User: Which surface of the target, a DUF2524 domain-containing protein from Bacillaceae, does this nanobody cover?

Target: MATRQSVEDFLAKSSEVYDSASEQYETYLKQEHFNDPEYIEAQVKLEDLVNELNKLTLSANDQQKELLYRTRLQLQSLQNQMILKKSYQK

Starting nanobody: QVQLVESGGGLVQPGGSLRLSCAASGRGIRFHAMNWVRQPPGKGLEWVSGIDPDGSSTVYADSVEGRFTIIRDNDKKMVYLQMTSLKTEDTAVYYCAKDLLPGPEVLLRFGSEGQGTQVTVSS

This is the structural model for those sequences.
Amino acid sequence: MATRQSVEDFLAKSSEVYDSASEQYETYLKQEHFNDPEYIEAQVKLEDLVNELNKLTLSANDQQKELLYRTRLQLQSLQNQMILKKSYQK
Amino acid sequence: QVQLVESGGGLVQPGGSLRLSCAASGRGIRFHAMNWVRQPPGKGLEWVSGIDPDGSSTVYADSVEGRFTIIRDNDKKMVYLQMTSLKTEDTAVYYCAKDLLPGPEVLLRFGSEGQGTQVTVSS
Repeated sequence: MATRQSVEDFLAKSSEVYDSASEQYETYLKQEHFNDPEYIEAQVKLEDLVNELNKLTLSANDQQKELLYRTRLQLQSLQNQMILKKSYQK
Repeated sequence: QVQLVESGGGLVQPGGSLRLSCAASGRGIRFHAMNWVRQPPGKGLEWVSGIDPDGSSTVYADSVEGRFTIIRDNDKKMVYLQMTSLKTEDTAVYYCAKDLLPGPEVLLRFGSEGQGTQVTVSS
């Protein structure tokens, strides 16, 4: 069973990683001082968060599952945008 | 660093209307949910409303639903709270807050991002 504290800790971590990743993506879209290693690192951190979220969801109650589901949608939305970037293929 | 500056508060009569503004500077708010929270005099923080990053979904506290409308303009880095049918119970300092999700969970991570804007509803 996921605890209230463990979900709160995960959400705080997610907010931090999401802030950093969204900044890398915004920098990429502006094509100003773009740094591929930091962009790739942000993608890795987002993937690690989604993996951690999926594990946490297995032991979550219904209310926690709803919150984690909405969080996953936000994380994966940013991941998808970073993968499907219009200017570059990879 | 993002800075959030709230404005638009004032003194209004019960039944009146106000529109609050939240201007972001520094990093954008394009990828974040935005929320309004308020602090009534001598009381703790209370979540009011939230909006998804693209504006597609809005949520409201029961006490304000039907009276308040949250709006965002990502190009201008602005969030608004349109308040109507104001009650004395709406008297508070109002703050905007950035978070991953819209909803009351923002209070768990809320640090005052700005000075807030005072709304006083008095007959």

Advisor: It covers two helical stretches of the target. One presents acidic Glu8, Asp19 and Glu23 alongside aromatic Tyr18 and Tyr25; the other presents Leu67, Arg70, Thr71 and Gln74. Numbering is sequential along each chain, with no antibody scheme. All structures and binding effects here are predictions, not measurements. Each design makes replacements in the parent sequence, meaning the best binder so far.

User: Would the design with Arg27Ser, Phe31Ile and Asp99Lys bind better or worse than the parent sequence?

Advisor: Far worse, by prediction, with no reliable bound arrangement. In the parent, Arg27 forms a salt bridge with target Glu23, Phe31 lies against target Tyr18, Ser22 and Tyr25, and Asp99 grazes target Ser15. Losing the charge pair, losing the ring or reversing a charge could each contribute.

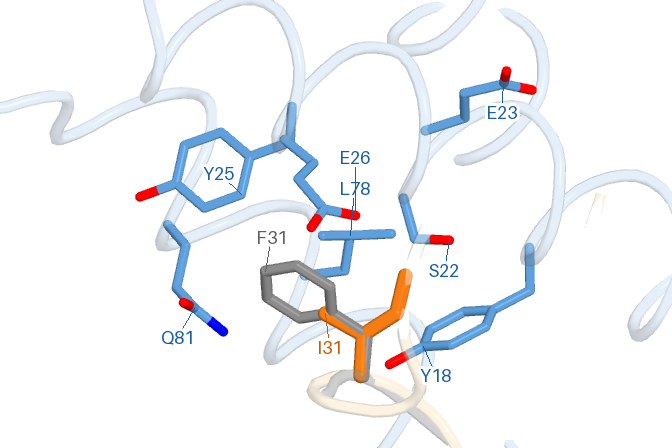
Phe31Ile overlaid on the parent's pose near target Tyr18, Ser22 and Tyr25, with the old side chain gray, the new orange and target residues blue. These views use one predicted model apiece and draw its polar contacts as dashes; the text counts only contacts that most of the models share.

User: Is the design with Leu100Gly, Leu108Arg and Gly111Ser worse at binding?

Advisor: Yes, it is predicted to be far worse, and its placement is uncertain. The parent's Leu100 nestles among target Ser14, Tyr18 and Gln74, Leu108 meets target Glu8, and Gly111 has no stable contact. Glycine at 100 would remove central packing, a plausible cause, though not an isolated one.

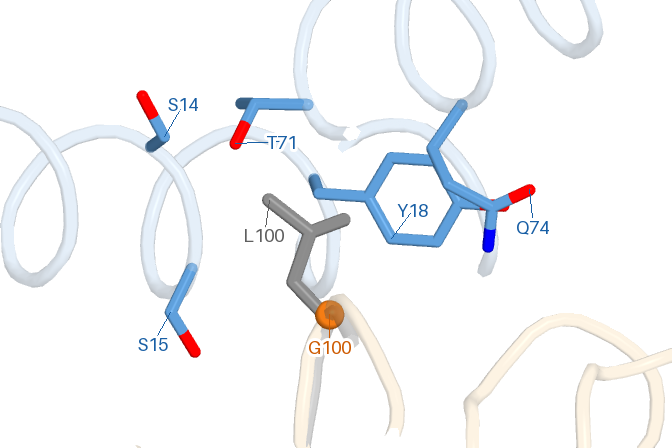
Leu100Gly overlaid on the parent's pose near target Ser14, Tyr18 and Gln74.

User: Do Gly28Asp, Arg30Asn, Leu100Pro and Glu105Arg disrupt association with the target?

Advisor: Yes, predicted association is severely disrupted, leaving no dependable complex. Binder Gly28 and Arg30 only brush target Glu26 and Leu29, respectively, while Glu105 rests on target Leu67. Proline might distort the loop at 100, and the new charges might repel target Glu26 and Arg70.

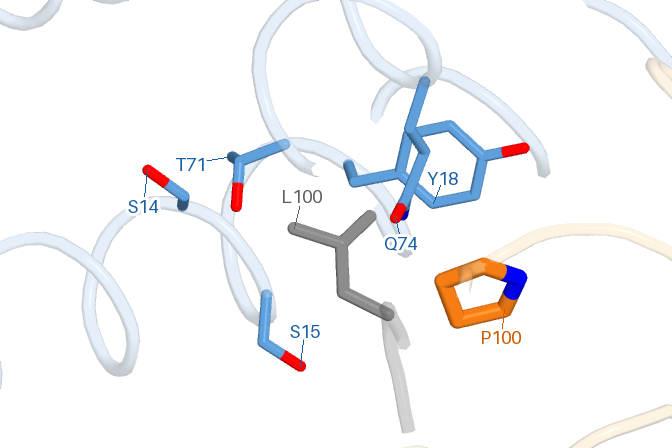
Leu100Pro with target Ser14, Tyr18 and Gln74.

User: Does Arg109Tyr alone make this a better binder?

Advisor: No, a far worse one in the prediction, without a credible docking position. Binder Arg109 only skims target Leu11, Ala12 and Ser15, so its contacts do not explain such a large loss.

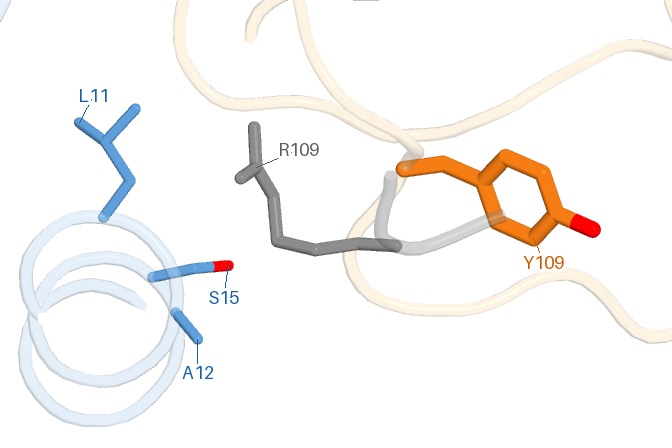
Arg109Tyr overlaid on the parent's pose near target Leu11, Ala12 and Ser15.

User: Would the design with Gly28Arg, Pro102Phe and Leu108Ser bind better or worse?

Advisor: Better, by prediction, and it becomes the parent sequence. Where Pro102 grazes target Arg70, Phe102 makes a backbone hydrogen bond to it. Neither Arg28 nor Ser108 holds a steady contact. Elsewhere, binder Phe31, Leu100 and Arg109 gain packing on target Leu78, Ser15 and Leu11, respectively, while the hydrogen bond to target Gln74 and packing on target Thr71 disappear. Removing proline may let the loop resettle, but no replacement can be credited alone.

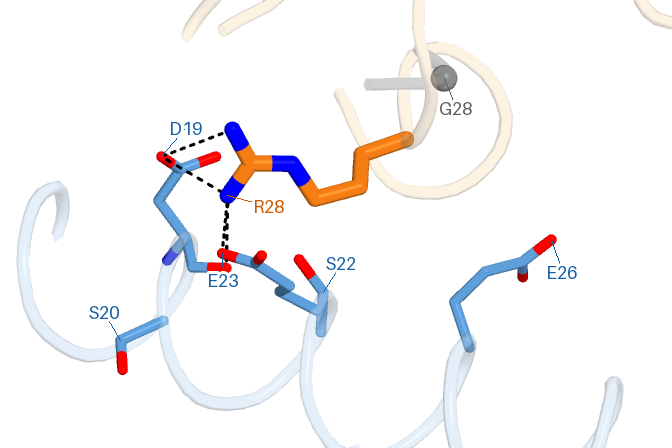
Gly28Arg with target Asp19, Ser22, Glu23 and Glu26.

User: Is the design with Arg30Leu, Glu105Phe and Arg109Trp worse at binding than this parent?

Advisor: Yes, it is computed to be far worse, with no trustworthy placement. The parent's Glu105 touches target Leu67 and forms a salt bridge with target Arg70, which phenylalanine cannot do. Tryptophan may also fit poorly where Arg109 meets target Leu11 and Ala12. Binder Arg30 has only a glancing contact to lose.

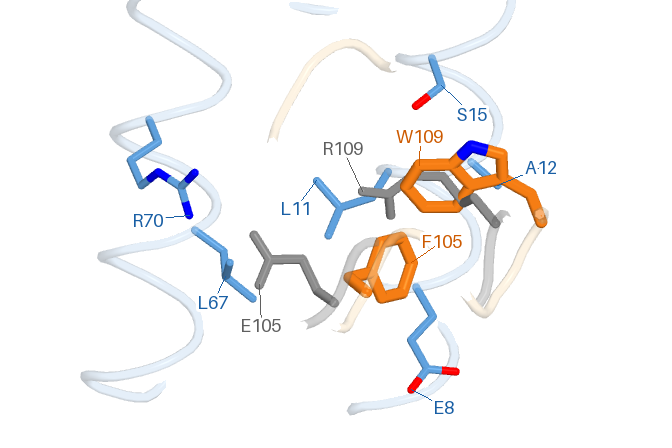
Arg109Trp and Glu105Phe with target Leu11, Ala12, Leu67 and Arg70.

User: Does Arg109Tyr disrupt association in the current parent sequence?

Advisor: Yes, predicted association weakens, so the parent stays. Like arginine, tyrosine lies against target Leu11 and Ala12. Binder Ser108 gains contact with target Glu8, while binder Phe31 loses target Leu78, suggesting that the cost may arise elsewhere in the interface.

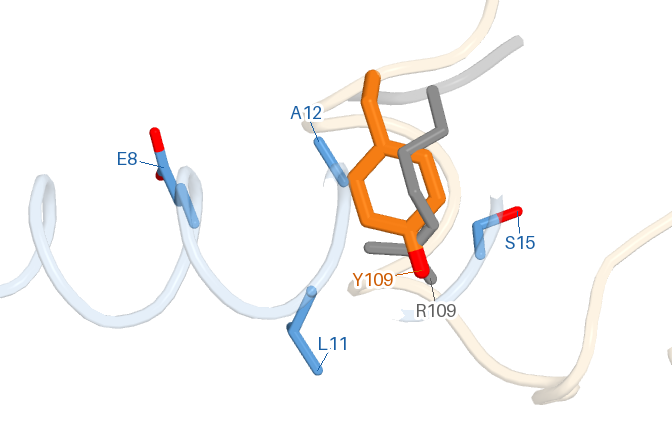
Arg109Tyr with target Glu8, Leu11 and Ala12.

User: Do Arg27Gly, Phe31His and Phe102Tyr make this a better binder?

Advisor: No, a far worse one as modelled, with no convincing complex. The parent's Arg27 leans on target Glu26, and Phe102 bonds to target Arg70 through its backbone, as tyrosine could in principle. Binder Phe31 sits among target Tyr18, Ser22, Tyr25 and Leu78, a largely hydrophobic patch that may suit polar histidine less well.

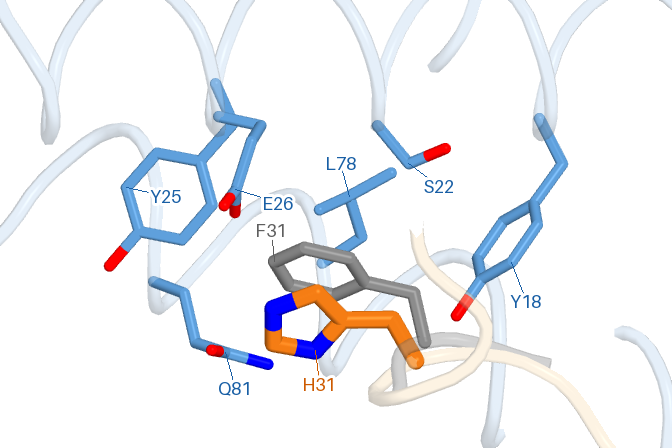
Phe31His overlaid on the parent's pose near target Tyr18, Tyr25 and Leu78.

User: Would the design with His32Phe, Leu101Ile, Arg109Tyr and Phe110Leu bind better or worse?

Advisor: Better, according to the prediction, and all four enter the parent sequence. Phe32 keeps histidine's packing on target Tyr18 and Asp19 without its hydrogen bond. Ile101, branched nearer the backbone, keeps target Arg70 and adds Thr71. Tyr109 still meets target Leu11 and Ala12, position 110 remains without steady contact, and binder Arg27 gains a salt bridge to target Glu26. Since Arg109Tyr alone is unfavorable, its companions probably offset or accommodate it.

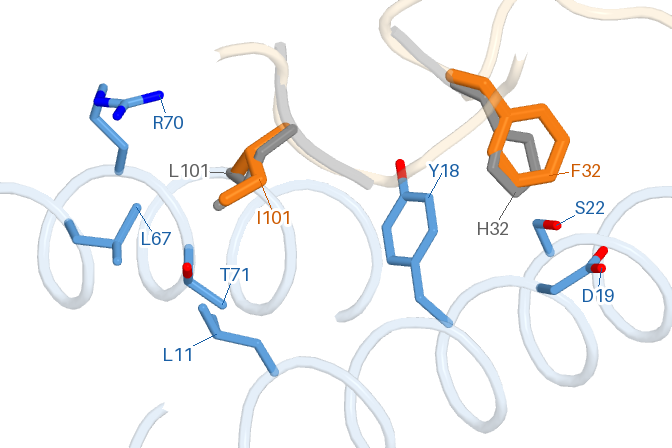
Leu101Ile and His32Phe with target Tyr18, Asp19, Arg70 and Thr71.

User: Is the design with Lys98His, Leu100Gln, Glu105Leu and Tyr109Trp worse at binding?

Advisor: Yes, far worse by prediction, and it cannot be placed reliably. It gives up the side chains bridging binder Lys98 to target Asp19 and binder Glu105 to target Arg70. It also puts a polar amide where Leu100 meets target Tyr18 and Leu75, and a larger ring beside target Leu11. Any of these could matter.

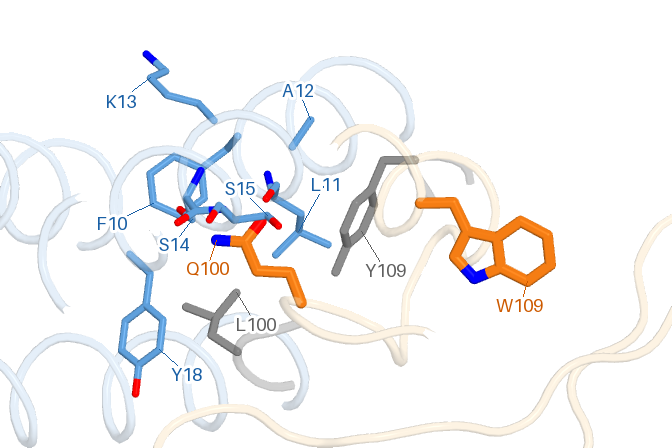
Leu100Gln and Tyr109Trp overlaid on the parent's pose near target Leu11, Ser15 and Tyr18.

User: Does Val106Leu disrupt association?

Advisor: Yes, modelled association suffers greatly. Val106 has no lasting contact, whereas the longer leucine reaches target Leu67, and new contacts form with target Arg4 and Val7. Binder Arg27 lets go of target Ser22 and Glu26, although binder Arg30 picks up the latter. This exchange does not clearly explain the loss, but it shows that added contacts need not help.

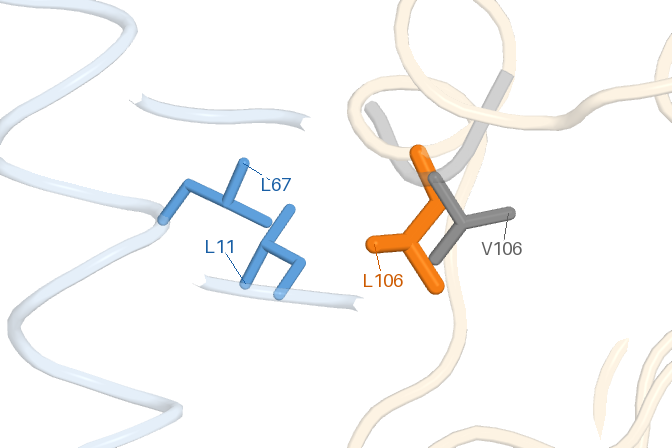
Val106Leu near target Leu11 and Leu67, with the parent overlaid on the new pose.

User: Do Phe31Tyr, Ile101Tyr and Ser108Arg make this a better binder?

Advisor: No, a far worse one is predicted. Tyr31 gains a hydrogen bond to target Glu26 but loses target Leu78, and binder Arg27 loses its bridge to that glutamate. Tyr101 trades target Arg70 for Leu11. Arg108 pairs with target Glu8 but approaches positively charged target Arg4. The new polar bonds may not repay the lost packing and added repulsion.

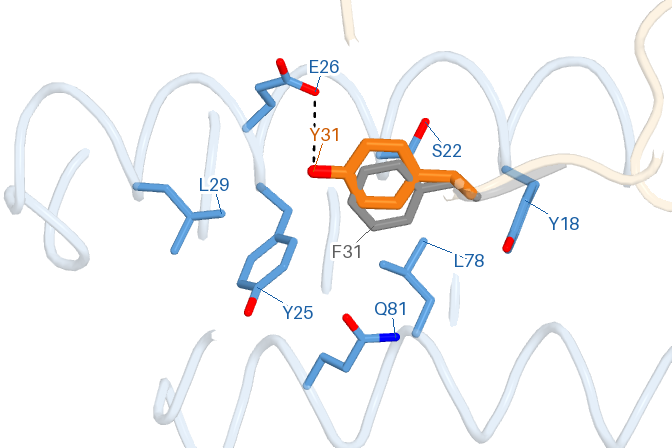
Phe31Tyr with target Tyr18, Tyr25, Glu26 and Leu78.

User: Would the Met34Leu design bind better or worse?

Advisor: Better, as computed, and it becomes the parent sequence. Neither side chain steadily contacts the target. However, binder Arg28 gains a salt bridge to target Asp19 and hydrogen bonds to that residue's backbone and to target Ser22, while binder Arg27 releases target Asp19, Ser22 and Glu23. The effect seems indirect, perhaps through altered packing beneath this loop.

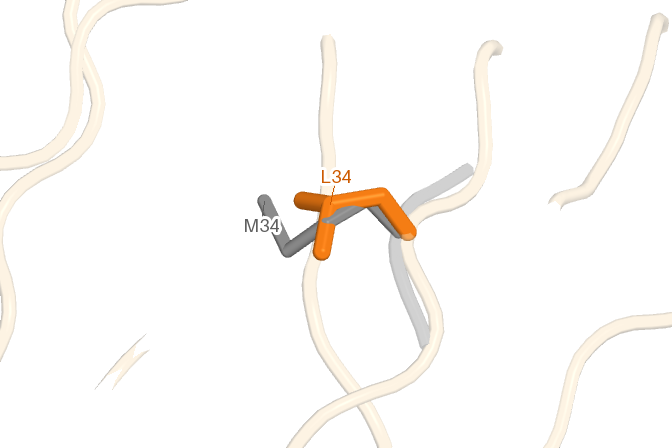
Met34Leu, with no target residue close enough to draw.

User: Is the design with Phe32Leu, Phe102Ser, Glu105Leu and Ser108Met worse at binding?

Advisor: Yes, it is expected to be far worse, with no well-defined complex. In the parent, Phe32 covers target Tyr18 and Asp19, Phe102 bonds to target Arg70, Glu105 meets target Leu67, and Ser108 meets target Glu8. Removing two rings and a charge may unsettle the loops, but the effects cannot be separated.

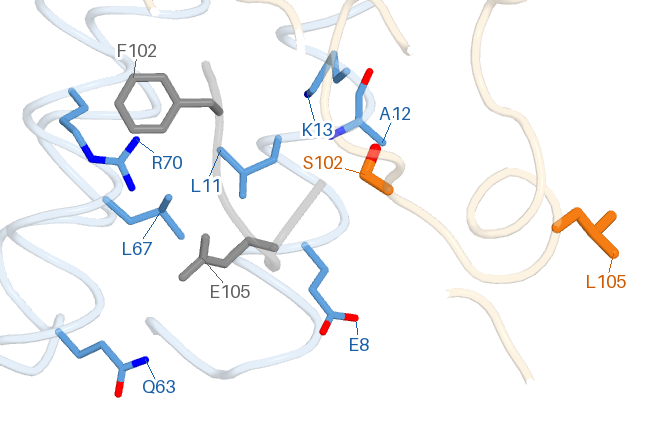
Glu105Leu and Phe102Ser overlaid on the parent's pose near target Leu67 and Arg70.

User: Does Asp99His disrupt association?

Advisor: Yes, predicted association is strongly disrupted. Asp99 hydrogen-bonds to target Ser15, whereas histidine merely brushes target Leu11 and Ser15. Binder Ile101 loses target Thr71 and binder Tyr109 loses target Ser15, although binder Glu105 regains its bridge to target Arg70. The small carboxylate probably helps position the whole loop.

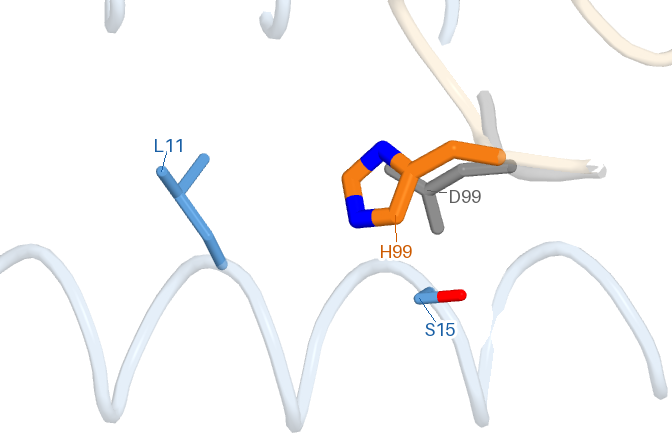
Asp99His with target Leu11 and Ser15.

User: Do Arg28His, Arg30Tyr and Ser108Thr make this a better binder?

Advisor: No, a far worse one by prediction, with no secure placement. The parent's Arg28 and Arg30 form salt bridges with target Asp19 and Glu26, respectively, so largely neutral rings probably suit this acidic stretch poorly. Threonine, where Ser108 meets target Glu8, is a milder change but may contribute.

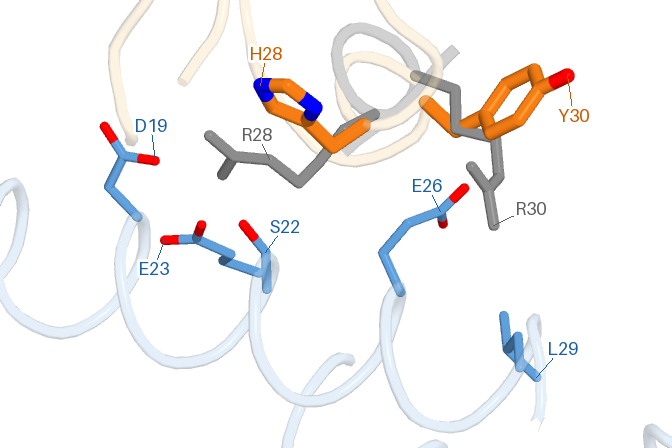
Arg28His and Arg30Tyr overlaid on the parent's pose near target Asp19, Ser22 and Glu26.

User: Would the design with Pro53Glu, Leu100Trp, Ser108Asp and Tyr109Arg bind better or worse?

Advisor: Far worse, as modelled, and the binder shifts. Glu53 replaces proline's packing with hydrogen bonds to target Gln74 and Ser77, and the bulkier Trp100 extends to target Leu11 and Thr71. Asp108 and Arg109 lose steady contact, binder Phe32 leaves target Tyr18 and Asp19, and binder Lys98 loses its salt bridge. The local gains apparently come at the expense of the overall fit.

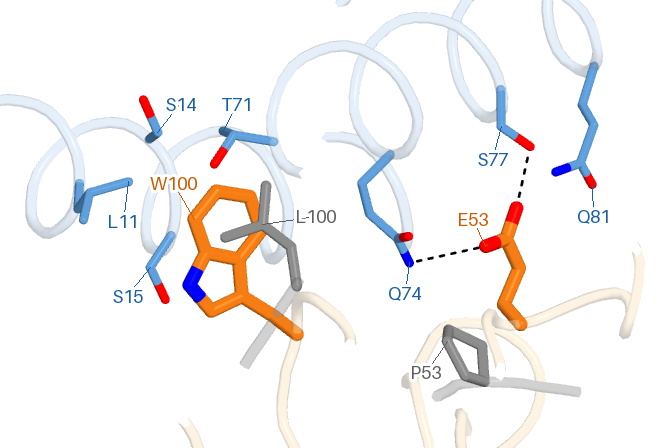
Leu100Trp and Pro53Glu with target Leu11, Thr71, Gln74 and Ser77.

User: Which design is best overall?

Advisor: The one carrying Gly28Arg, His32Phe, Met34Leu, Leu101Ile, Pro102Phe, Leu108Ser, Arg109Tyr and Phe110Leu. It is predicted to bind far better than the starting nanobody, with a confidently modelled interface.

Its sequence: QVQLVESGGGLVQPGGSLRLSCAASGRRIRFFALNWVRQPPGKGLEWVSGIDPDGSSTVYADSVEGRFTIIRDNDKKMVYLQMTSLKTEDTAVYYCAKDLIFGPEVLSYLGSEGQGTQVTVSS

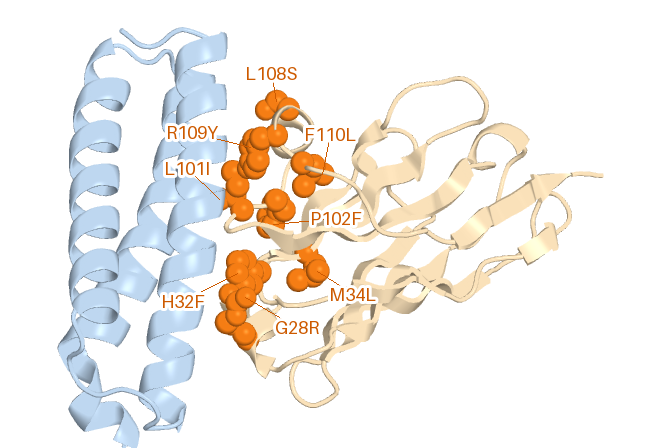
The whole final complex, with the target pale blue, the binder pale orange and side chains that differ from the start as orange spheres.

User: What does this target want from a binder?

Advisor: The predictions favor a hydrophobic center bordered by positive charge. Binder Phe31, Phe32 and Leu100 gather around target Tyr18, with Phe31 reaching target Tyr25 and Leu78, and Leu100 reaching target Gln74 and Leu75. Binder Arg28 and Lys98 pair with target Asp19, and binder Arg27 and Arg30 with target Glu26. Binder Ile101, Glu105 and the backbone of Phe102 cover the region around target Leu67 and Arg70.

Single replacements give the clearest preferences in the binder: aspartate over histidine at 99, facing target Ser15, and, without direct contact, leucine over methionine at 34 and valine over leucine at 106. Binder Tyr109 covers target Leu11 and Ala12, but is accepted only alongside other replacements.

With less certainty about individual causes, the predictions favor avoiding designs that replace binder Phe31 or Leu100, remove the acid at 105, put tryptophan at 109, or strip the positive side chains facing the target's acidic stretch.